User: How can an antibody cover a site that mixes exposed hydrophobic side chains, charged groups and backbone that needs hydrogen-bond partners? The target is a type II toxin-antitoxin system MqsA family antitoxin from Chloroflexota, possibly one domain of it.

Target sequence: MKCLYCGGALKRGKTSYTVNRKGYHLIIDEVPAWICEQCGEVMFDESVIEAIQEIIREVDSRVEVLAPAFA

Starting antibody Fv: VH: QVQLLESGGGLVQPGGSLRLSCAASGFTSSVLFTSWVRQAPGKGLEWVSGINIIDDETYYADSVKGRFTISRDNSKNTLYLQMNSLRAEDTAVYYCARANMTKDGDYSIAYWGQGTLVTVSS VL: QSVLTQPPSASGTPGQRVTISCSGSSSIIGRNGISWYQQLPGTAPKLLIYKNNIRHSGVPDRFSGSKSGTSASLAISGLQSEDEADYYCSAYDSSLNIFVFGGGTKLTVL

In silico complex, binder last:
Amino acid sequence: MKCLYCGGALKRGKTSYTVNRKGYHLIIDEVPAWICEQCGEVMFDESVIEAIQEIIREVDSRVEVLAPAFA
Amino acid sequence: QVQLLESGGGLVQPGGSLRLSCAASGFTSSVLFTSWVRQAPGKGLEWVSGINIIDDETYYADSVKGRFTISRDNSKNTLYLQMNSLRAEDTAVYYCARANMTKDGDYSIAYWGQGTLVTVSS
Amino acid sequence: QSVLTQPPSASGTPGQRVTISCSGSSSIIGRNGISWYQQLPGTAPKLLIYKNNIRHSGVPDRFSGSKSGTSASLAISGLQSEDEADYYCSAYDSSLNIFVFGGGTKLTVL
């Protein structure tokens, strides 16, 4: 696997991912990723992306309950 | 070899609509942020809209808010820009652009398509 | 404030060193990495420099970038006729999740 930016090697590591949505901000630490040794480009496996998306869906539904009387 | 290929440009009257598409090929890794960037004839680059593929959050320049809608298909290989209520000042070459995240949460546009021309003229 | 300002033009002769400046607010240039793009006539932009000073794969080392405070610079040493192009600085504004571009600099090789 090669870095999109510099062509460097990617290695297994962990990174923080920040979700910025209407109604909340979420930081997920220690997310498994492939990280470029030279420039720090981050690549997530599809299963990791799906797991983040599941978290987002759950938080979206919970935040919706918290703000029902906005009208 | 990675490629971004825009289509859907053309001539349209003011107040009209167009839908642009961008097909991506040759990418071996996921790319997290995809955008449209435009360039009016003889002018500079203007970022128009972007979408984060993880959370589908969409972002717009103030100049197009309420008129343009960015979207993507479920395969993450095709990006769209629906342009409504077009004005003469929307005349430009529209580029598809892709950026990925670095460990510090920053982004840089790495790849550009060839562009598709939109002309808004009566 | 997310406006990036570049001089509209720059010039040099072959073999010389030329610099192109990019300035803006501390909220954009002070917080975010600066990228530089080259656009040859009739073509799409291409990435030269990202994160202030890191060259994109395949970019010659005569292209370099730097940032100090609210100002960034692209330097081109050993200027060649094929360097005649438009050059744009850009940043991702992490507070708004948008990209911004400078107005561009037309480089002429005399």

Advisor: It has to bury the greasy surfaces while replacing the water that polar groups lose. In the starting model, heavy-chain I54 and M101 lie against target Y17 and F44, CDR-H3 pairs with the backbone of target G40 and V42, and both chains surround target Y5.

Every structure here is predicted, and each binding outcome is inferred from those models without measurement. Numbering is sequential along each chain, and each step modifies the template, meaning the best design so far.

User: What do heavy-chain E57W and N100H do, together with light-chain S57V?

Advisor: Predicted binding is reduced. Tryptophan still touches target R21 but cannot form glutamate's salt bridge. Histidine loses asparagine's hydrogen bonds to target E41 and the V42 backbone, and valine gives up a backbone pairing with target Y5. Any of these polar losses could contribute.

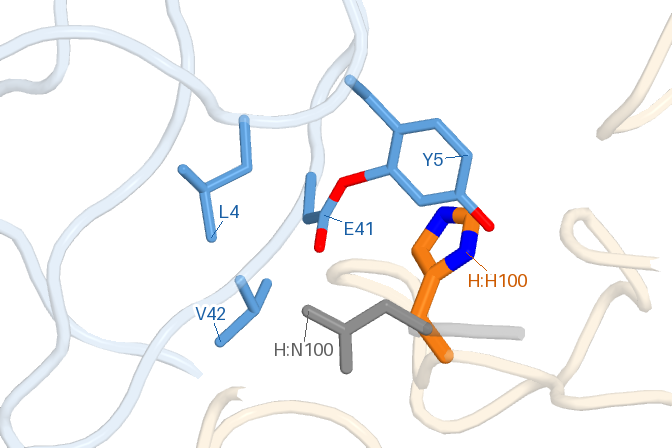
Heavy-chain N100H near target Y5, E41 and V42, with the old side chain gray, the new one orange and target residues blue. Dashes in these pictures mark polar contacts in a single prediction; the text goes by what most predictions agree on, which may be fewer bonds.

User: What about heavy-chain L32W, M101H and T102Q?

Advisor: This step underperforms in silico. Tryptophan loses leucine's contact with target F44, and glutamine only brushes target G40. Methionine lies against target Y17, V42 and F44 and pairs with the V42 backbone, whereas the more polar histidine merely grazes that patch, suggesting a poorer fit.

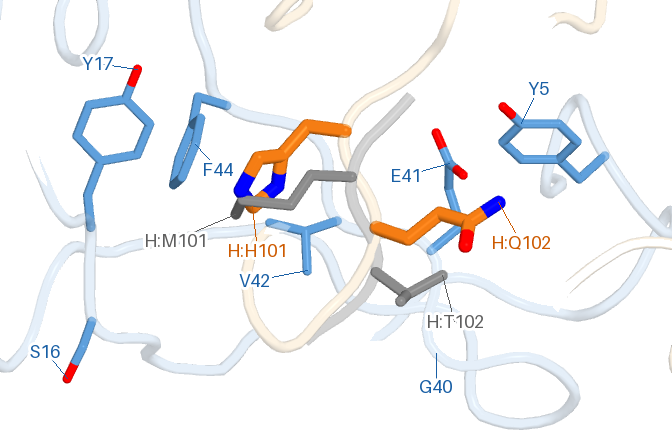
Heavy-chain M101H and T102Q near target Y17, G40, V42 and F44.

User: And heavy-chain L32F, I54F and Y111I?

Advisor: The calculation strongly disfavors them. Both phenylalanines gain contact with target I49, but the backbone bond to target Q53 moves from heavy-chain 54 to 53, and isoleucine loses tyrosine's hold on target L4. Heavy-chain M101 also leaves target V42, so the rings may be crowding their neighbors.

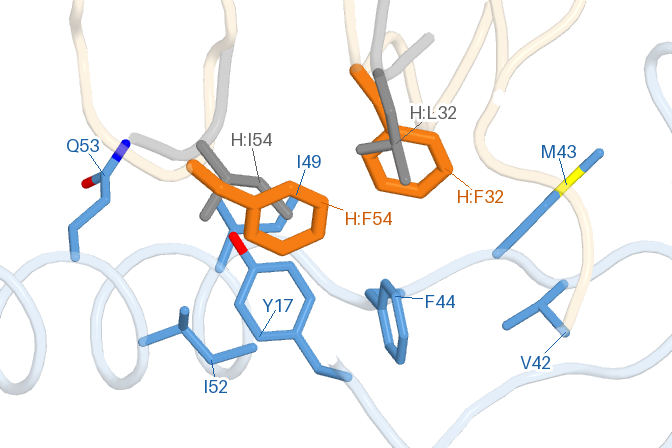
Heavy-chain I54F and L32F near target Y17, F44, I49 and I52.

User: How do heavy-chain T34M and A110Q fare with light-chain R31S?

Advisor: Predicted binding is essentially unchanged, so the template stays. Glutamine keeps alanine's contact with target Y5 and reaches target L4, bonding to its backbone, yet this brings no clear benefit. The other two positions make no stable target contact before or after.

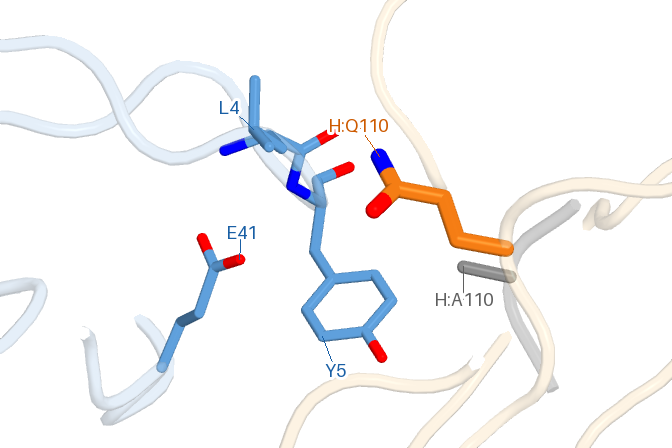
Heavy-chain A110Q near target L4, Y5 and E41.

User: What happens with heavy-chain S29G, I54T and N100M?

Advisor: They are expected to reduce affinity. Threonine hydrogen-bonds to target Y17 but loses isoleucine's hydrophobic contacts with target F44 and I52. Methionine reaches target L4 but drops asparagine's bonds to target E41 and V42, while glycine leaves target M43. The first two exchanges plausibly mismatch the local polarity.

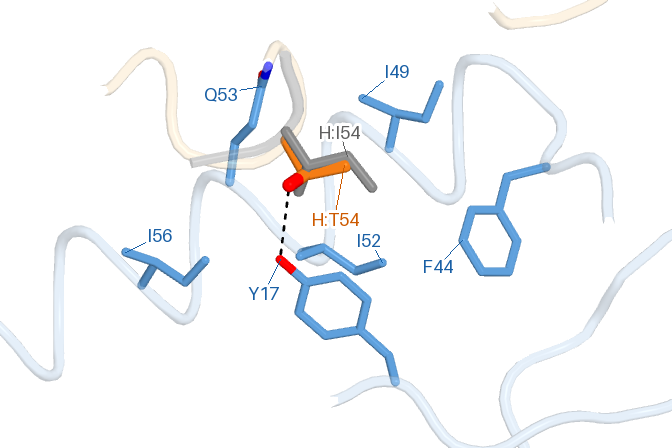
Heavy-chain I54T near target Y17, F44 and I52.

User: What of heavy-chain M101Q and K103P with light-chain H56P?

Advisor: Predicted binding is sharply reduced. The antibody cannot be placed reliably, so its new contacts are unknown. In the template, these positions bond to the backbone of target V42, G40 and Y5, respectively. Proline lacks a backbone NH and restricts loop shape, and glutamine is more polar than methionine, so several causes are possible.

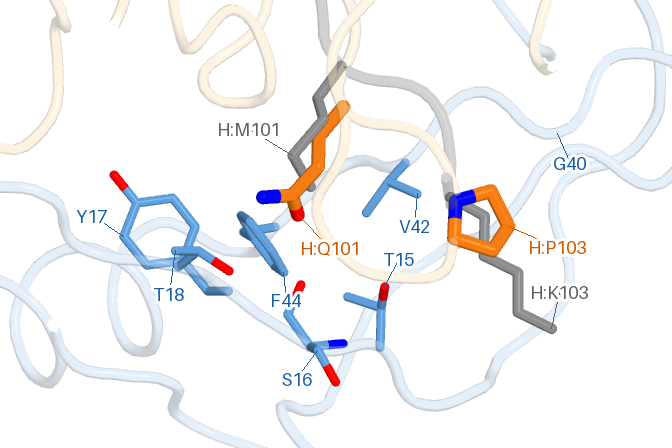
Heavy-chain M101Q and K103P near target Y17, G40, V42 and F44.

User: And heavy-chain I53P, M101I and Y111N?

Advisor: This combination is predicted to be very harmful, again with no trustworthy bound arrangement. Isoleucine is hydrophobic, but its branching may keep it from fitting among target Y17, V42 and F44 as methionine does. Alternatively, proline may distort CDR-H2, or tyrosine's contact with target L4 may be missed.

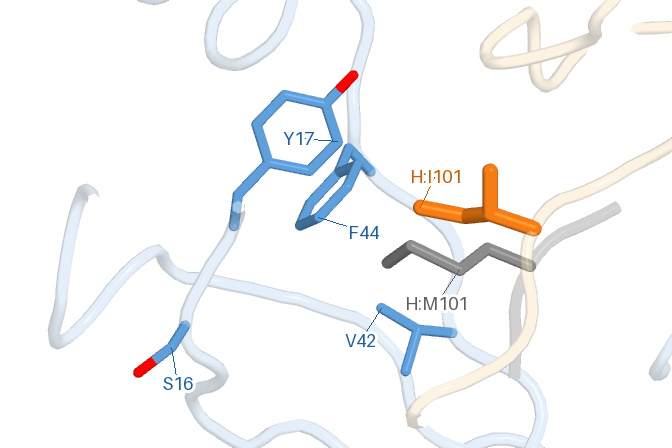
Heavy-chain M101I near target Y17, V42 and F44.

User: What do heavy-chain N100Y, A110K and Y111L give?

Advisor: The variant underperforms in silico. The new tyrosine rests on target Y5 but makes none of asparagine's hydrogen bonds. Lysine touches only target Y5, as alanine does, and leucine loses the contact with target L4. Extra bulk apparently does not replace the polar network.

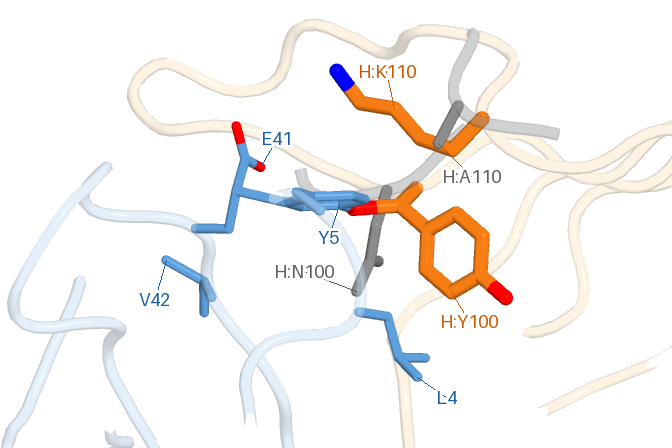
Heavy-chain N100Y and A110K near target L4, Y5, E41 and V42.

User: Suppose heavy-chain N100Y and Y111L come with I54M instead?

Advisor: That is also disfavored by the calculation. Methionine keeps isoleucine's hydrophobic partners and adds target I49. However, the bonds from heavy-chain 100 to target E41 and V42 disappear again, as does the one from heavy-chain 111 to target L4. The shared substitutions are likely suspects, though neither is isolated.

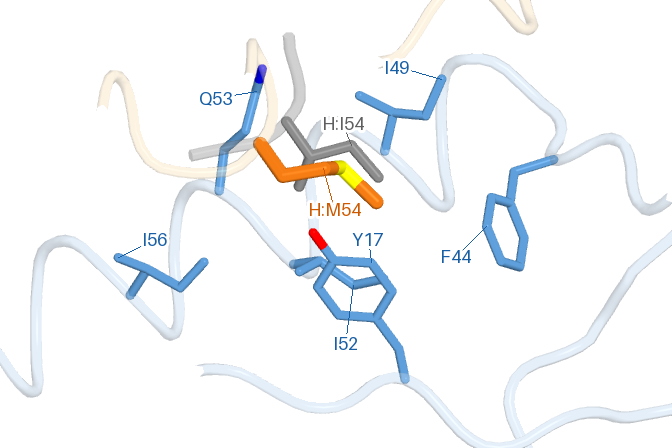
Heavy-chain I54M near target Y17, F44, I49 and I52.

User: How about heavy-chain S30N with light-chain Y50D and H56A?

Advisor: Predicted binding is improved, and all three enter the template. Serine only skims the target, whereas asparagine hydrogen-bonds to target E46 and rests against I49 on the same helix. Aspartate loses tyrosine's contact with target C39, and alanine loses histidine's bond to the target Y5 backbone. The helix contacts could explain the gain, but the contributions cannot be separated.

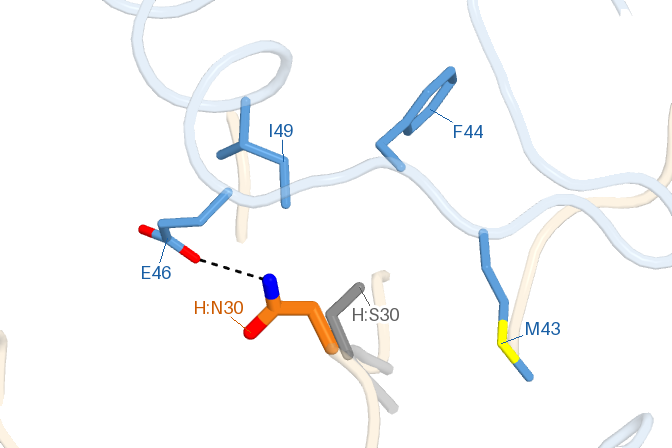
Heavy-chain S30N near target F44, E46 and I49.

User: What follows from heavy-chain K103V and A110L with light-chain D50Y?

Advisor: They are expected to enhance affinity and are carried forward together. Valine keeps lysine's backbone pairing with target G40 and contact with I35, and adds packing against G40 and V42. Its branched, nonpolar shape generally suits strands. Leucine covers target L4 and Y5 as alanine does, and the restored tyrosine regains target C39. Fuller packing at several places may share the credit.

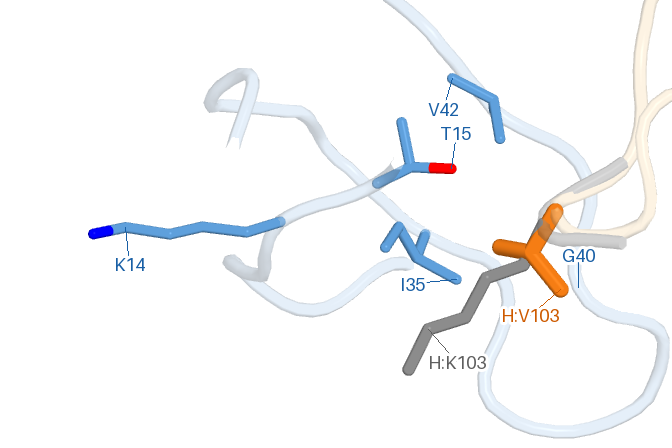
Heavy-chain K103V near target I35, G40 and V42.

User: And heavy-chain I54L and D55Q with light-chain G30E?

Advisor: This step is predicted to be harmless, without clear gain, so it is not adopted. Leucine touches target Y17, F44, I49 and I52 just as isoleucine now does. Glutamine keeps the backbone bond to target R21 and adds a bond to target Y17, while heavy-chain N52 loses its own, perhaps an even trade. The glutamate makes no lasting contact.

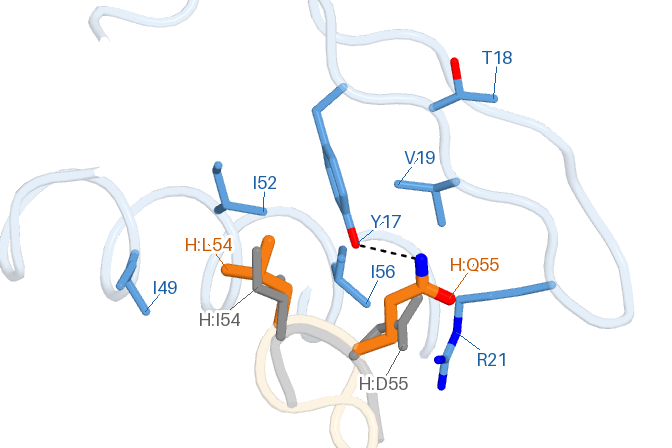
Heavy-chain I54L and D55Q near target Y17, R21, I52 and I56.

User: What if heavy-chain I54L comes with N30D and V103K?

Advisor: Predicted binding falls steeply. Aspartate loses asparagine's contacts with target E46 and I49, plausibly because E46 repels it. Lysine keeps the backbone pairing but loses valine's contacts with target I35 and V42. Leucine retains its hydrophobic partners and is tolerated in the previous step, which points toward the other two substitutions.

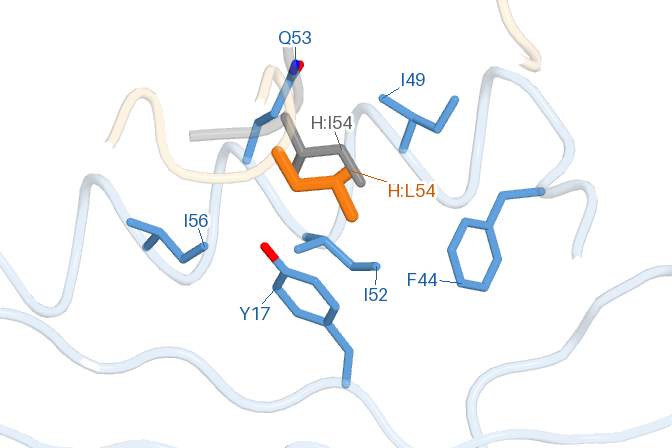
Heavy-chain I54L near target Y17, F44, I49 and I52.

User: How do heavy-chain S29F, M101R and L110A compare?

Advisor: They underperform badly in silico. Arginine keeps only target Y17 of methionine's partners and loses the backbone pairing with target V42, suggesting that charge suits this patch poorly. Alanine gives up target L4. Phenylalanine reaches beyond serine to pack against target L10, W34 and M43, without rescuing the combination.

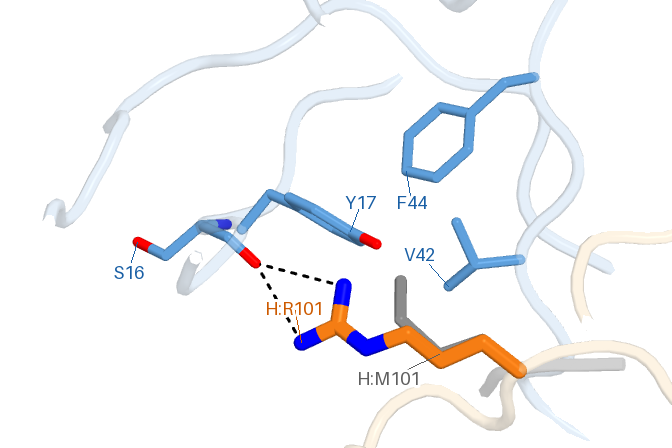
Heavy-chain M101R near target Y17, V42 and F44.

User: What about heavy-chain I54D and Y111N with light-chain S57G?

Advisor: They are expected to reduce affinity greatly, and the antibody shifts on the target. Aspartate hydrogen-bonds to target Y17 and Q53 but abandons F44, I49 and I52, probably because burying a charge is costly. Asparagine loses tyrosine's already faint contact with target L4. Glycine keeps the backbone pairing with target Y5 but no longer touches C6.

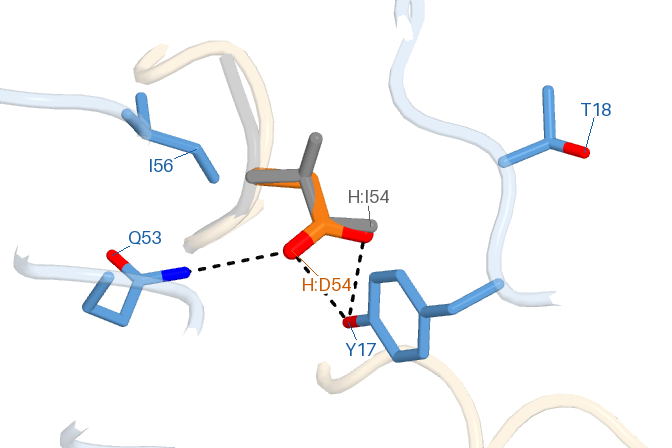
Heavy-chain I54D near target Y17, Q53 and I56, with the old binder laid onto the new pose.

User: Which design is best overall?

Advisor: It carries heavy-chain S30N, K103V and A110L plus light-chain H56A, with light-chain Y50 restored. It far outperforms the start in silico, and its interface is confidently predicted.

Final sequence: VH: QVQLLESGGGLVQPGGSLRLSCAASGFTSNVLFTSWVRQAPGKGLEWVSGINIIDDETYYADSVKGRFTISRDNSKNTLYLQMNSLRAEDTAVYYCARANMTVDGDYSILYWGQGTLVTVSS VL: QSVLTQPPSASGTPGQRVTISCSGSSSIIGRNGISWYQQLPGTAPKLLIYKNNIRASGVPDRFSGSKSGTSASLAISGLQSEDEADYYCSAYDSSLNIFVFGGGTKLTVL

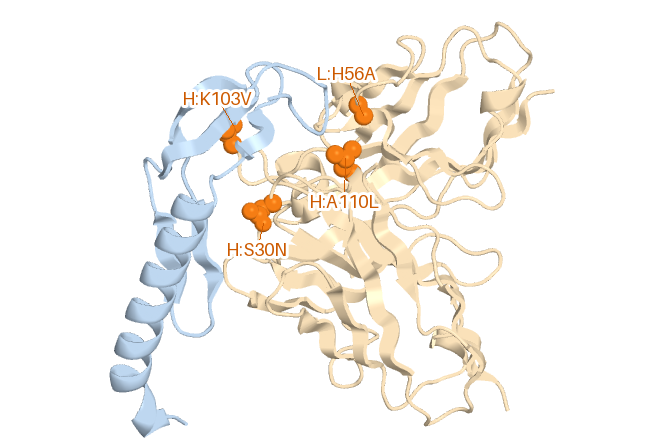
The final complex, with the target pale blue, the binder pale orange and side chains that differ from the start as orange spheres.

User: So what does this target want from a binder?

Advisor: Because substitutions come in groups, preferences at single positions are inferences. The predictions favor hydrophobic cover around target Y17, V42, F44, I49 and I52, supplied by methionine at heavy-chain 101, isoleucine or leucine at heavy-chain 54 and leucine at heavy-chain 32. They also favor backbone pairing with target V42 and G40 through heavy-chain M101 and a compact V103.

For the polar contacts, they favor asparagine at heavy-chain 100, facing target E41 and the V42 backbone, and at heavy-chain 30, facing target E46. The best model also keeps the salt bridge from heavy-chain E57 to target R21 and flanks target Y5 with heavy-chain L110 and light-chain Y50.

They disfavor combinations that replace heavy-chain M101, put polar or aromatic side chains at heavy-chain 54, trade the heavy-chain N100 amide for bulk, place an acid beside target E46, or introduce proline into the contacting loops.